The starting design was a 66-residue minibinder, two helices joined by an acidic loop, set against a helix-turn-helix transcriptional regulator.

Target sequence: MDDIWETLGRERVATPFASGCASRVVLDHVTSKWGVLVMVALAEEPRRWGELRRRIEGISEKMLAQTLRALEADGFVLRESHGTVPPRVDYSLTPLGHELAAVLVPLVRWVGDNVHRTSLPLARAS

Starting binder sequence: PPLTEAERFAAFAEEYWDALDEISFALLEENDDDDDDEESTRELDARARALFYEYARREYDKKYGQ

In silico complex, binder last:
């Protein structure tokens, strides 16, 4: 009751500070290490599996599958299998996914612009 | 210079690259594992690539081996 954040945050409907609520689950998916990068890569253009793998250096087949499954289930990513031989699968953002990406792209850009101001590059001597 | 057999197969297999999509989802579903453990990830990836190249080899052999 004396917690200022409880007073302010809980008045705004769903709060990400409560574990197990729907907004917390979605937030976890979209702020995950790979989730942000997948959203940003698809905001640039629709991509095939291999293009995502190459665009996001270091992502594994397992991590890409896990990430795409979660984002598709949340309604941000559209998977289109064309049923051809050889197989072709295209990934793109839904309209809701594009709205989210419009929020995420500035975040990723800020990090890239400001990483030199963080202590991380100075943490190891070289 | 002309492509070697290995290079021909590699180029052929690239046409099937999107099969990794379905293979990876199937293996993920089989394990039902959220663990980001590097060893678990490497193991699933190795299985996915092995199944992919087995599939691509069979498709290649269907086209050029018979």

The binder's first helix ran from the target's Val85–Pro87 loop, past Trp49, to the target helix bearing Lys62, Ala65, Gln66 and Arg69. The binder's loop and second helix gathered around target Glu61 and Lys62. All structures and binding outcomes here were computed, and none was measured in an experiment. Each variant was built on, and compared with, the best design so far, called the incumbent.

## Variant 1: Leu28His

Leu28His, in the first helix, was predicted to diminish binding sharply. The leucine had rested against target Lys62, Ala65, Gln66 and Arg69, whereas the histidine variant could not be placed reliably. A polar ring may fit poorly against alanine and the hydrocarbon stems of those longer side chains.

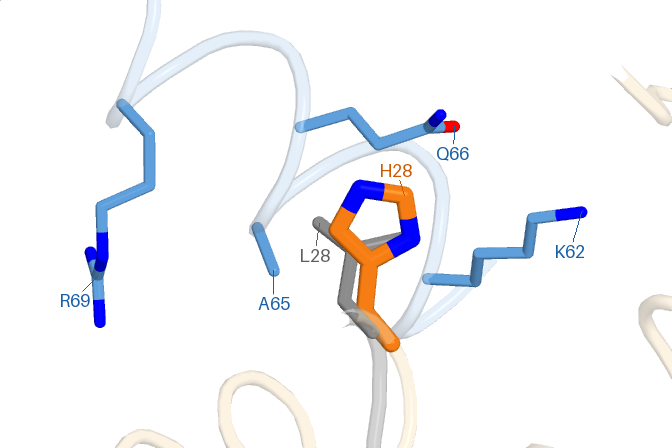
Leu28His beside target Lys62, Ala65, Gln66 and Arg69, with the old side chain gray, the new one orange and target residues blue. Only one of the repeated predictions is pictured each time, with dashes for its possible hydrogen bonds; some don't hold up in repeat predictions, and the text doesn't count them.

## Variant 2: Asp21Glu

Lengthening a first-helix acid with Asp21Glu brought a predicted gain, and this variant became the incumbent. Both acids lay against target Trp49, Val89 and Tyr91, formed a salt bridge with Arg79 and hydrogen-bonded to Tyr91. The unchanged partners leave the gain unexplained, though the extra methylene may have let the carboxylate reach them with less strain.

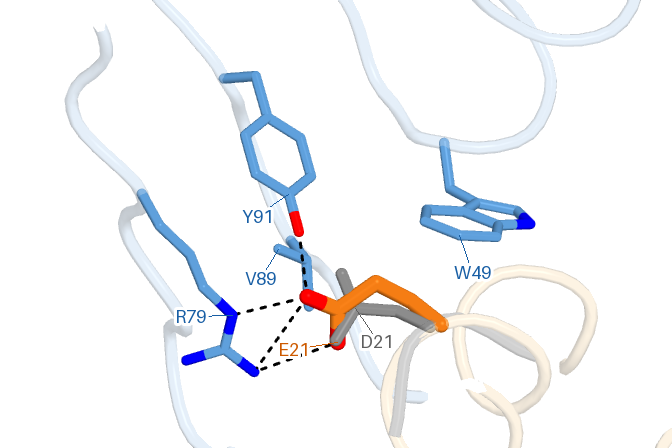
Asp21Glu among target Trp49, Arg79, Val89 and Tyr91.

## Variant 3: Asp18His

Asp18His gave a predicted loss. From the first helix, the aspartate had nestled against target Arg48, Pro87 and Arg88, pairing with the charge of Arg48 and hydrogen-bonding to the Val89 backbone. Histidine kept only Pro87, adding a hydrogen bond to its backbone. New contacts elsewhere, including a salt bridge from binder Glu14 to target Arg54, apparently did not compensate.

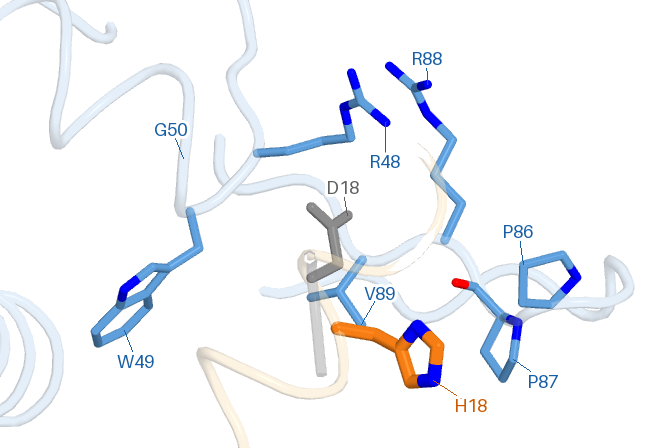
Asp18His near target Arg48, Pro87, Arg88 and Val89.

## Variant 4: Phe25Val and Glu43Arg

Together, Phe25Val and Glu43Arg left predicted binding about level and were not kept. In the first helix, phenylalanine had covered target Ala65 and Arg69, while valine only grazed Ala65. Position 43, in the second helix, had no lasting target contact in either form. The aromatic ring seemed dispensable, although new contacts from binder Glu22 to target Ser81 and Val89 may have masked a cost.

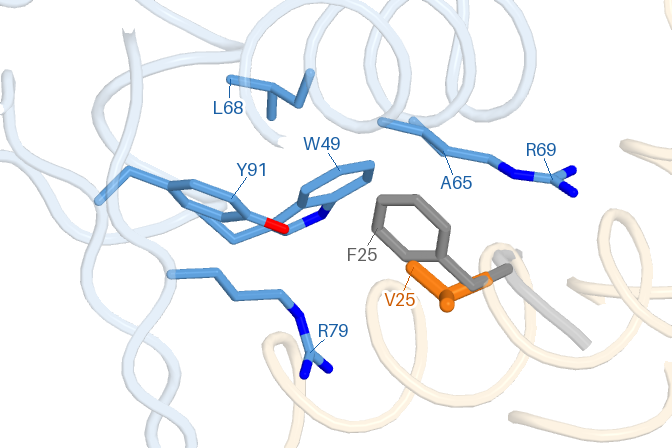
Phe25Val facing target Trp49, Ala65 and Arg69.

## Variant 5: Glu21Phe and Glu22Ser

Pairing Glu21Phe with Glu22Ser produced a large predicted loss, with no dependable model of the complex. Both first-helix glutamates had formed salt bridges with target Arg79. Removing those charges is a plausible cause, but so is crowding by the new ring.

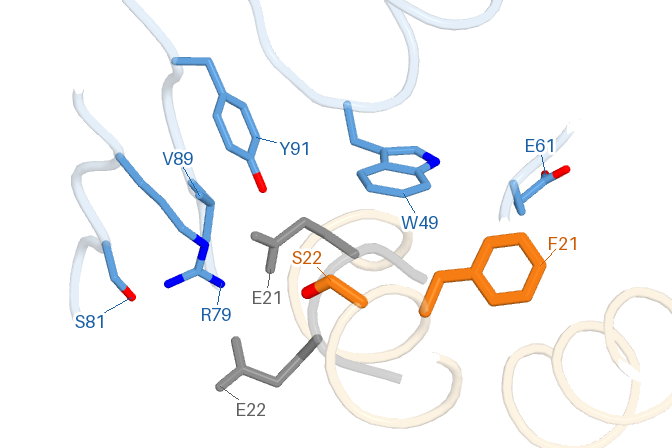
Glu21Phe and Glu22Ser near target Trp49, Arg79, Ser81 and Tyr91.

## Variant 6: Asp35Ser and Arg49Tyr

Asp35Ser with Arg49Tyr was predicted to boost binding, and both were carried forward. Loop position 35 kept its backbone hydrogen bond to target Lys62. In the second helix, the incumbent's Arg49 had lacked a stable partner, whereas tyrosine lay against target Glu61 and hydrogen-bonded to it and to Arg53. A neutral hydroxyl can both donate and accept, which may suit such opposite charges, though neither substitution was tested alone.

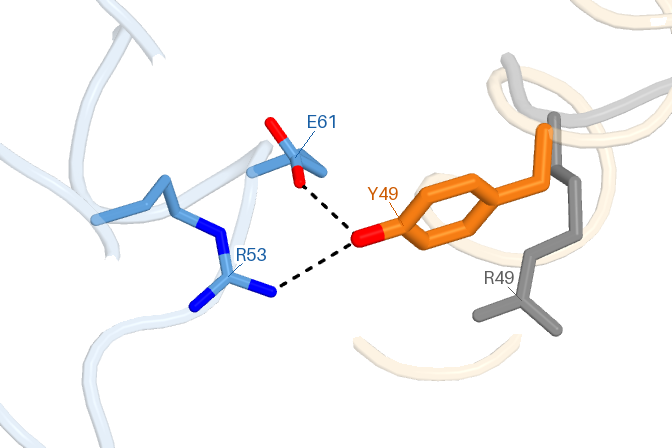
Arg49Tyr beside target Arg53 and Glu61.

## Variant 7: Glu14Leu, Phe25Asn, Glu29Asp and Asp33Asn

The combination of Glu14Leu, Phe25Asn, Glu29Asp and Asp33Asn was predicted to diminish binding greatly. Binder Glu14 had made no consistent contact, but Phe25 had touched target Trp49, Ala65 and Arg69. Binder Glu29 and the loop's Asp33 had formed salt bridges with target Arg69 and Lys62, respectively. No credible bound arrangement emerged, perhaps because nonpolar packing and charge pairing were disturbed together.

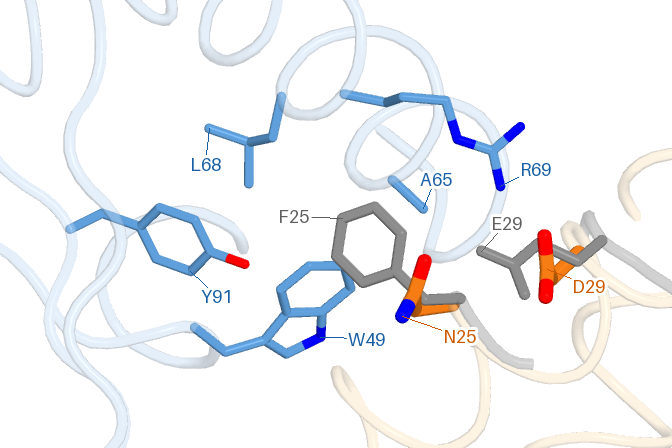
Phe25Asn and Glu29Asp, laid onto the earlier design's pose, near target Trp49, Ala65 and Arg69.

## Variant 8: Asp18Ala

Asp18Ala caused a large predicted loss. Alanine still touched target Pro87 but gave up the Arg48 salt bridge, the Val89 backbone hydrogen bond and the contact with Arg88. Because so small a residue is unlikely to clash, the result suggested that the carboxylate itself mattered.

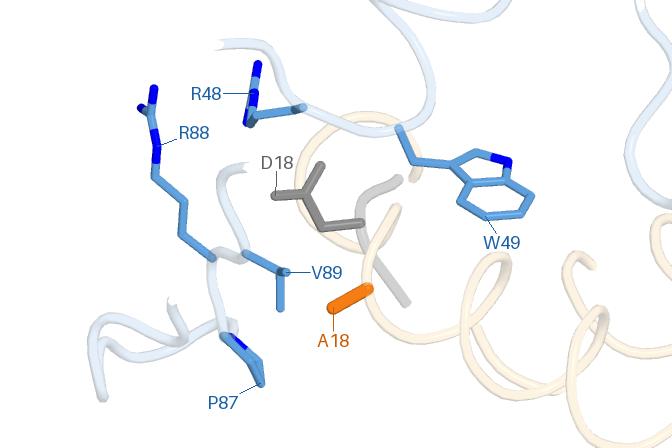
Asp18Ala beside target Arg48, Pro87, Arg88 and Val89.

## Variant 9: Asp34Tyr

The loop substitution Asp34Tyr made no appreciable difference to predicted binding, so the incumbent stayed. Tyrosine preserved the backbone hydrogen bond to target Gln66 and also leaned on that residue, while binder Leu28 lost touch with target Arg69. An added contact need not improve the interface as a whole.

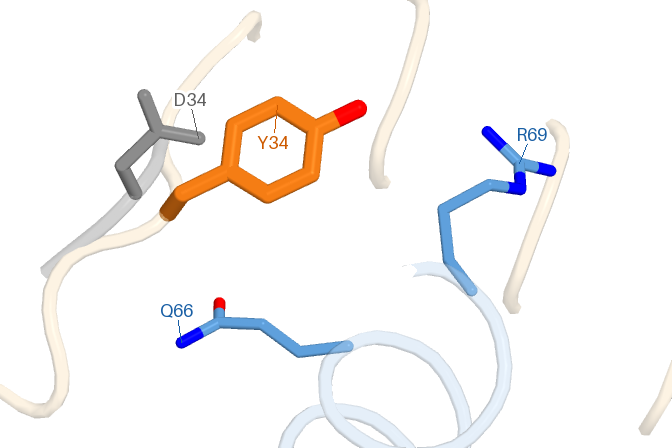
Asp34Tyr next to target Gln66 and Arg69.

## Variant 10: Glu15Arg, Glu21Gln, Leu28Phe and Glu29Gln

Changing the first helix with Glu15Arg, Glu21Gln, Leu28Phe and Glu29Gln led to a steep predicted loss. Binder Arg15 still met target Pro86. Gln21 hydrogen-bonded to target Arg79 and Tyr91 but could form no salt bridge, and Gln29 gave up the one to target Arg69. Binder Phe28 shifted toward target Glu61 and away from Gln66. Removing negative charge opposite arginines probably hurt, though the bulkier ring may have contributed.

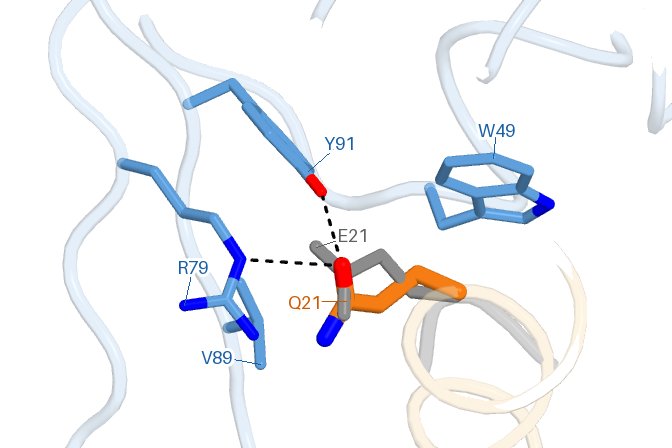
Glu21Gln among target Trp49, Arg79, Val89 and Tyr91.

## Variant 11: Glu14Tyr and Asp18Glu

Glu14Tyr plus Asp18Glu was predicted to diminish binding. The tyrosine merely brushed target Arg54. Binder Glu18 retained the bonds to target Arg48 and the Val89 backbone but no longer fitted against Pro87 and Arg88. The lengthening that helped at position 21 may have spoiled a snug fit here, although its effect was not isolated.

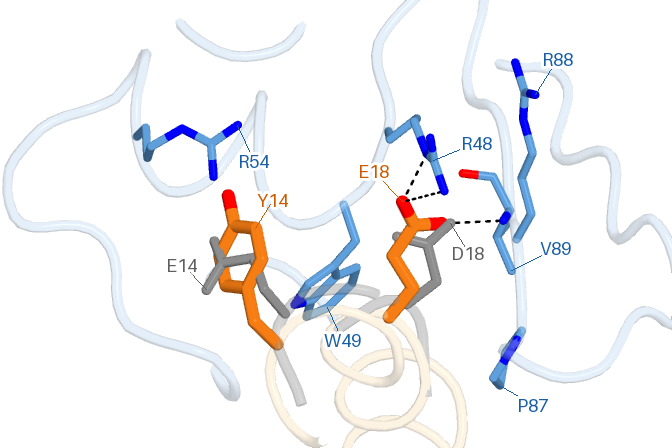
Asp18Glu and Glu14Tyr near target Arg48, Arg54, Pro87 and Val89.

## Variant 12: Phe25Leu and Leu44Asp

With Phe25Leu and Leu44Asp, predicted binding was essentially unchanged, and neither was adopted. Binder Leu25 kept target Ala65 and traded Trp49 and Arg69 for Arg79. In the second helix, Asp44 stayed against target Lys62 and added a salt bridge to it. Such a bridge may barely repay the cost of taking water away from its charges.

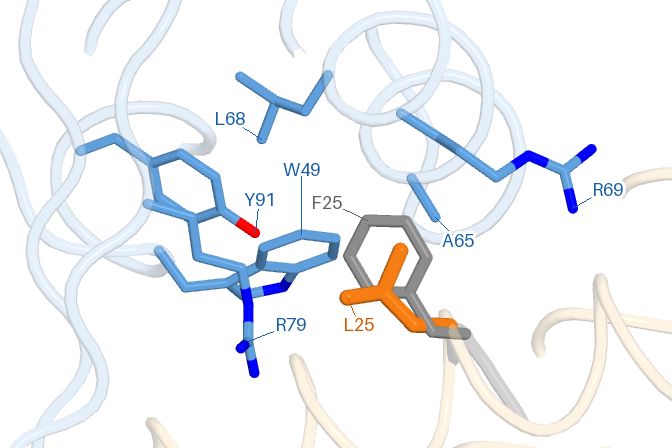
Phe25Leu facing target Trp49, Ala65, Arg69 and Arg79.

## Variant 13: Asp18Phe, Leu20Tyr, Asp34Gln and Glu59Thr

Asp18Phe, Leu20Tyr, Asp34Gln and Glu59Thr together incurred a large predicted loss, and the binder's placement became uncertain. Previously, binder Leu20 had contacted target Glu61, Asp34 had made a backbone hydrogen bond to target Gln66, and Glu59 had skimmed target Val85. Losing binder Asp18 and its bridge to target Arg48 was a likely cause, given the earlier single substitutions there.

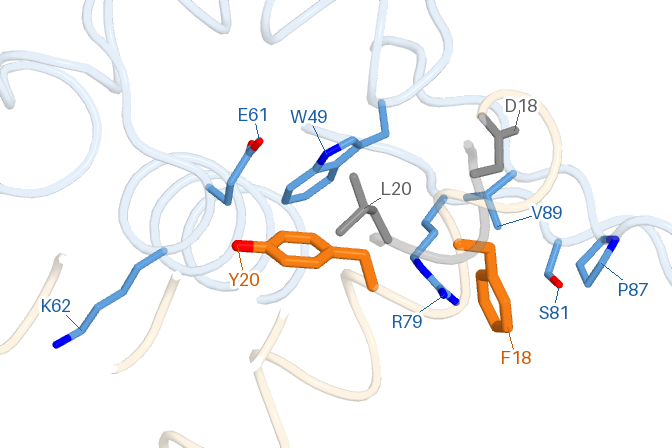
Asp18Phe and Leu20Tyr near target Trp49, Glu61, Pro87 and Val89.

## Variant 14: Ser24Thr, Phe25Leu, Asp34Tyr and Thr41Ile

Combining Ser24Thr, Phe25Leu, Asp34Tyr and Thr41Ile yielded a predicted gain, and all four entered the incumbent. Thr24 added target Glu61 to the serine's contact with Trp49, and Ile41, in the second helix, reached target Met63 as well as Lys62. Leu25 lay against target Ala65, Arg69 and Arg79, and Tyr34 against target Gln66. Broader packing may have outweighed the lost salt bridge from binder Asp33 to target Lys62, but no single substitution can be credited.

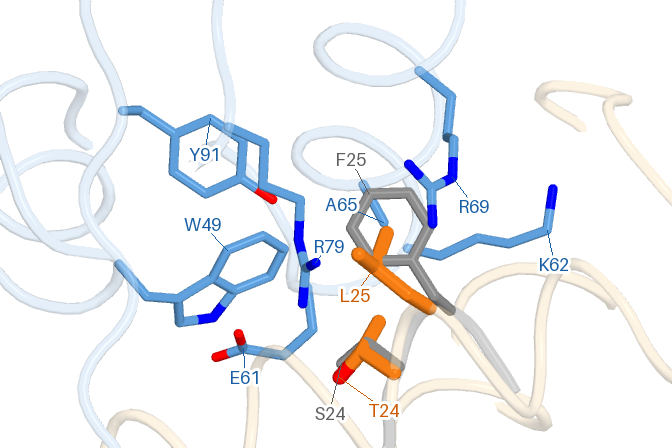
Phe25Leu and Ser24Thr against target Trp49, Glu61, Ala65, Arg69 and Arg79.

## Variant 15: Trp17Ile and Leu28Glu

Trp17Ile with Leu28Glu was predicted to diminish binding severely. In the first helix, Ile17 lost the tryptophan's faint contacts with target Trp49 and Gly50. Glu28 gained a salt bridge to target Arg69 but left Ala65 and Gln66, and the binder's loop lost backbone hydrogen bonds to target Lys62 and Gln66. As with histidine, a polar group seemed a poor replacement for this leucine.

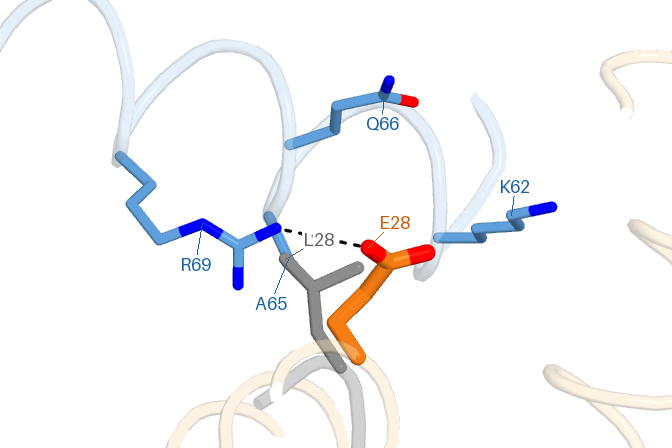
Leu28Glu beside target Lys62, Ala65, Gln66 and Arg69.

## Variant 16: Glu21Leu

On its own, Glu21Leu brought a large predicted loss. Leucine still touched target Trp49, Val89 and Tyr91 but could make neither the Arg79 salt bridge nor the Tyr91 hydrogen bond. Neighbouring binder Thr24 and Leu25 also lost some contacts. Filling this site was apparently insufficient without the carboxylate.

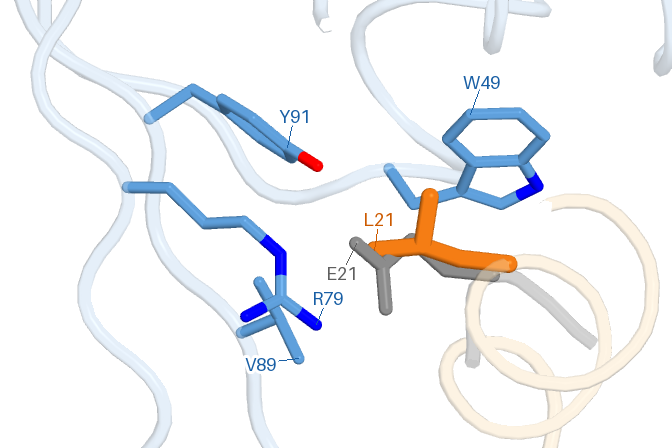
Glu21Leu among target Trp49, Arg79, Val89 and Tyr91.

## Variant 17: Glu38Asp

Glu38Asp was predicted to be roughly neutral and was not retained. Neither acid engaged the target consistently from this spot early in the second helix. Binder Ile41 slipped off target Lys62 without evident cost.

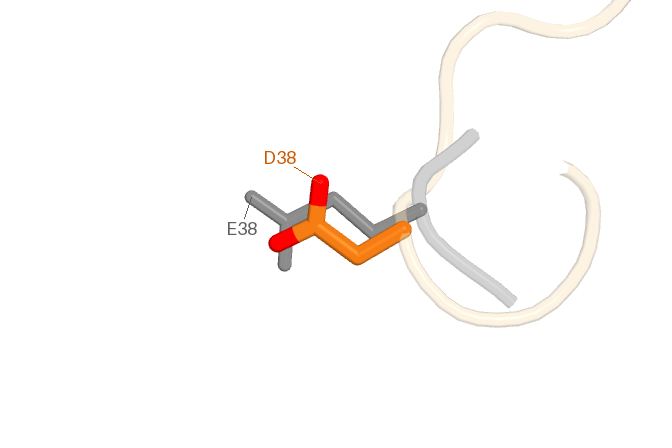
Glu38Asp, with no target residue close enough to be drawn.

## Variant 18: Ala19Gly, Leu27Ile, Leu44Ile and Arg47Glu

After Ala19Gly, Leu27Ile, Leu44Ile and Arg47Glu, predicted binding held about steady, leaving the incumbent in place. Glycine loosened the first helix's contact with target Pro87, while Ile44 met target Lys62 as leucine had. Binder positions 27 and 47 had no persistent target partner before or after, which probably explains their tolerance.

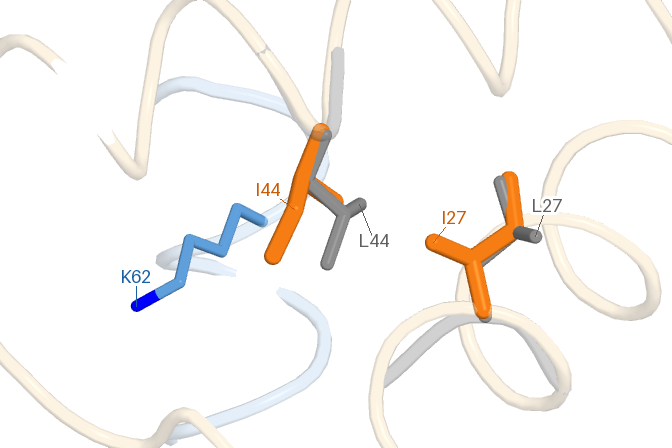
Leu44Ile and Leu27Ile, shown with target Lys62.

## Variant 19: Glu15Arg, Glu21His, Glu22Arg and Leu25His

Glu15Arg, Glu21His, Glu22Arg and Leu25His resulted in a heavy predicted loss, with no trustworthy bound structure. Binder Glu15 and Glu22 had made only light contacts, but Glu21 had paired with target Arg79, and Leu25 had rested on target Ala65, Arg69 and Arg79. Losing Glu21 could have sufficed, and placing arginine near target Arg79 may have added repulsion.

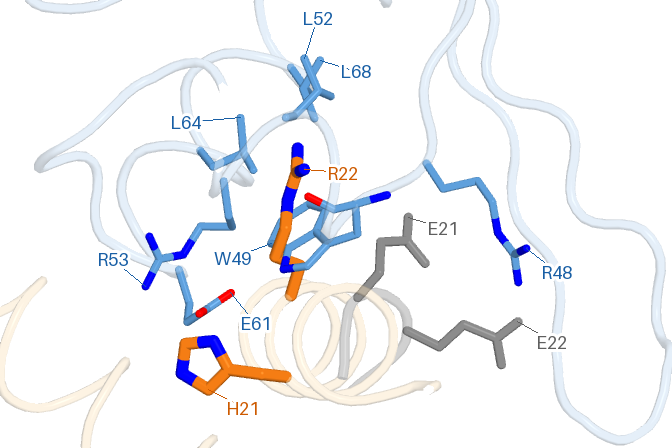
Glu21His and Glu22Arg, laid onto the earlier design's pose, with target Arg48, Trp49, Arg53 and Glu61.

## The resulting design

The best design was variant 14, which carried Asp21Glu, Ser24Thr, Phe25Leu, Asp34Tyr, Asp35Ser, Thr41Ile and Arg49Tyr. It showed a large predicted gain over the start, and its interface was modelled with confidence.

Final binder sequence: PPLTEAERFAAFAEEYWDALEEITLALLEENDDYSDDEESIRELDARAYALFYEYARREYDKKYGQ

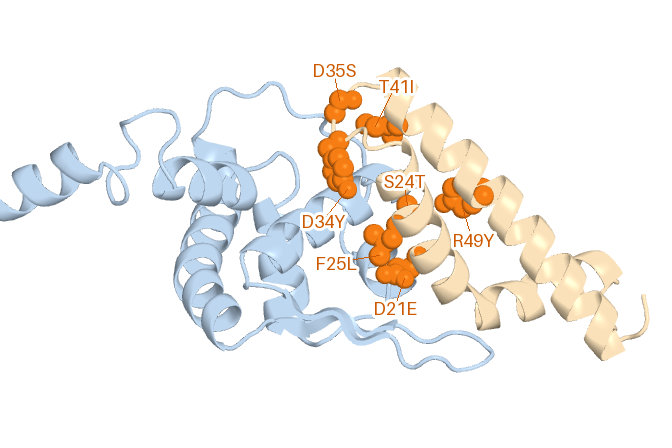
The whole final complex, with the target pale blue, the binder pale orange and side chains that differ from the start as orange spheres.

The predictions favored a first helix anchored by two acids and a leucine. Binder position 18 did best with aspartate, which paired with target Arg48 and the Val89 backbone while fitting against Pro87 and Arg88. Position 21 preferred the longer glutamate, bonded to target Arg79 and Tyr91 beside Trp49. Position 28 favored leucine, lying across target Lys62, Ala65 and Gln66.

Around these anchors, the best predicted design placed Thr24 against target Trp49 and Glu61, a nonpolar Leu25 over target Ala65, Tyr34 on target Gln66, Ile41 by target Met63, and Tyr49 within hydrogen-bonding reach of target Arg53 and Glu61. These preferences are less certain, because their gains came only in combinations.

The predictions argued against removing either anchoring acid or putting a polar side chain at position 28, even one that gains a salt bridge. Variants that stripped several acids from the face meeting the target's arginines also fared badly, while changes away from the interface offered little. Predicted binding was best served by keeping the anchoring charges matched to their partners and extending the packing around them.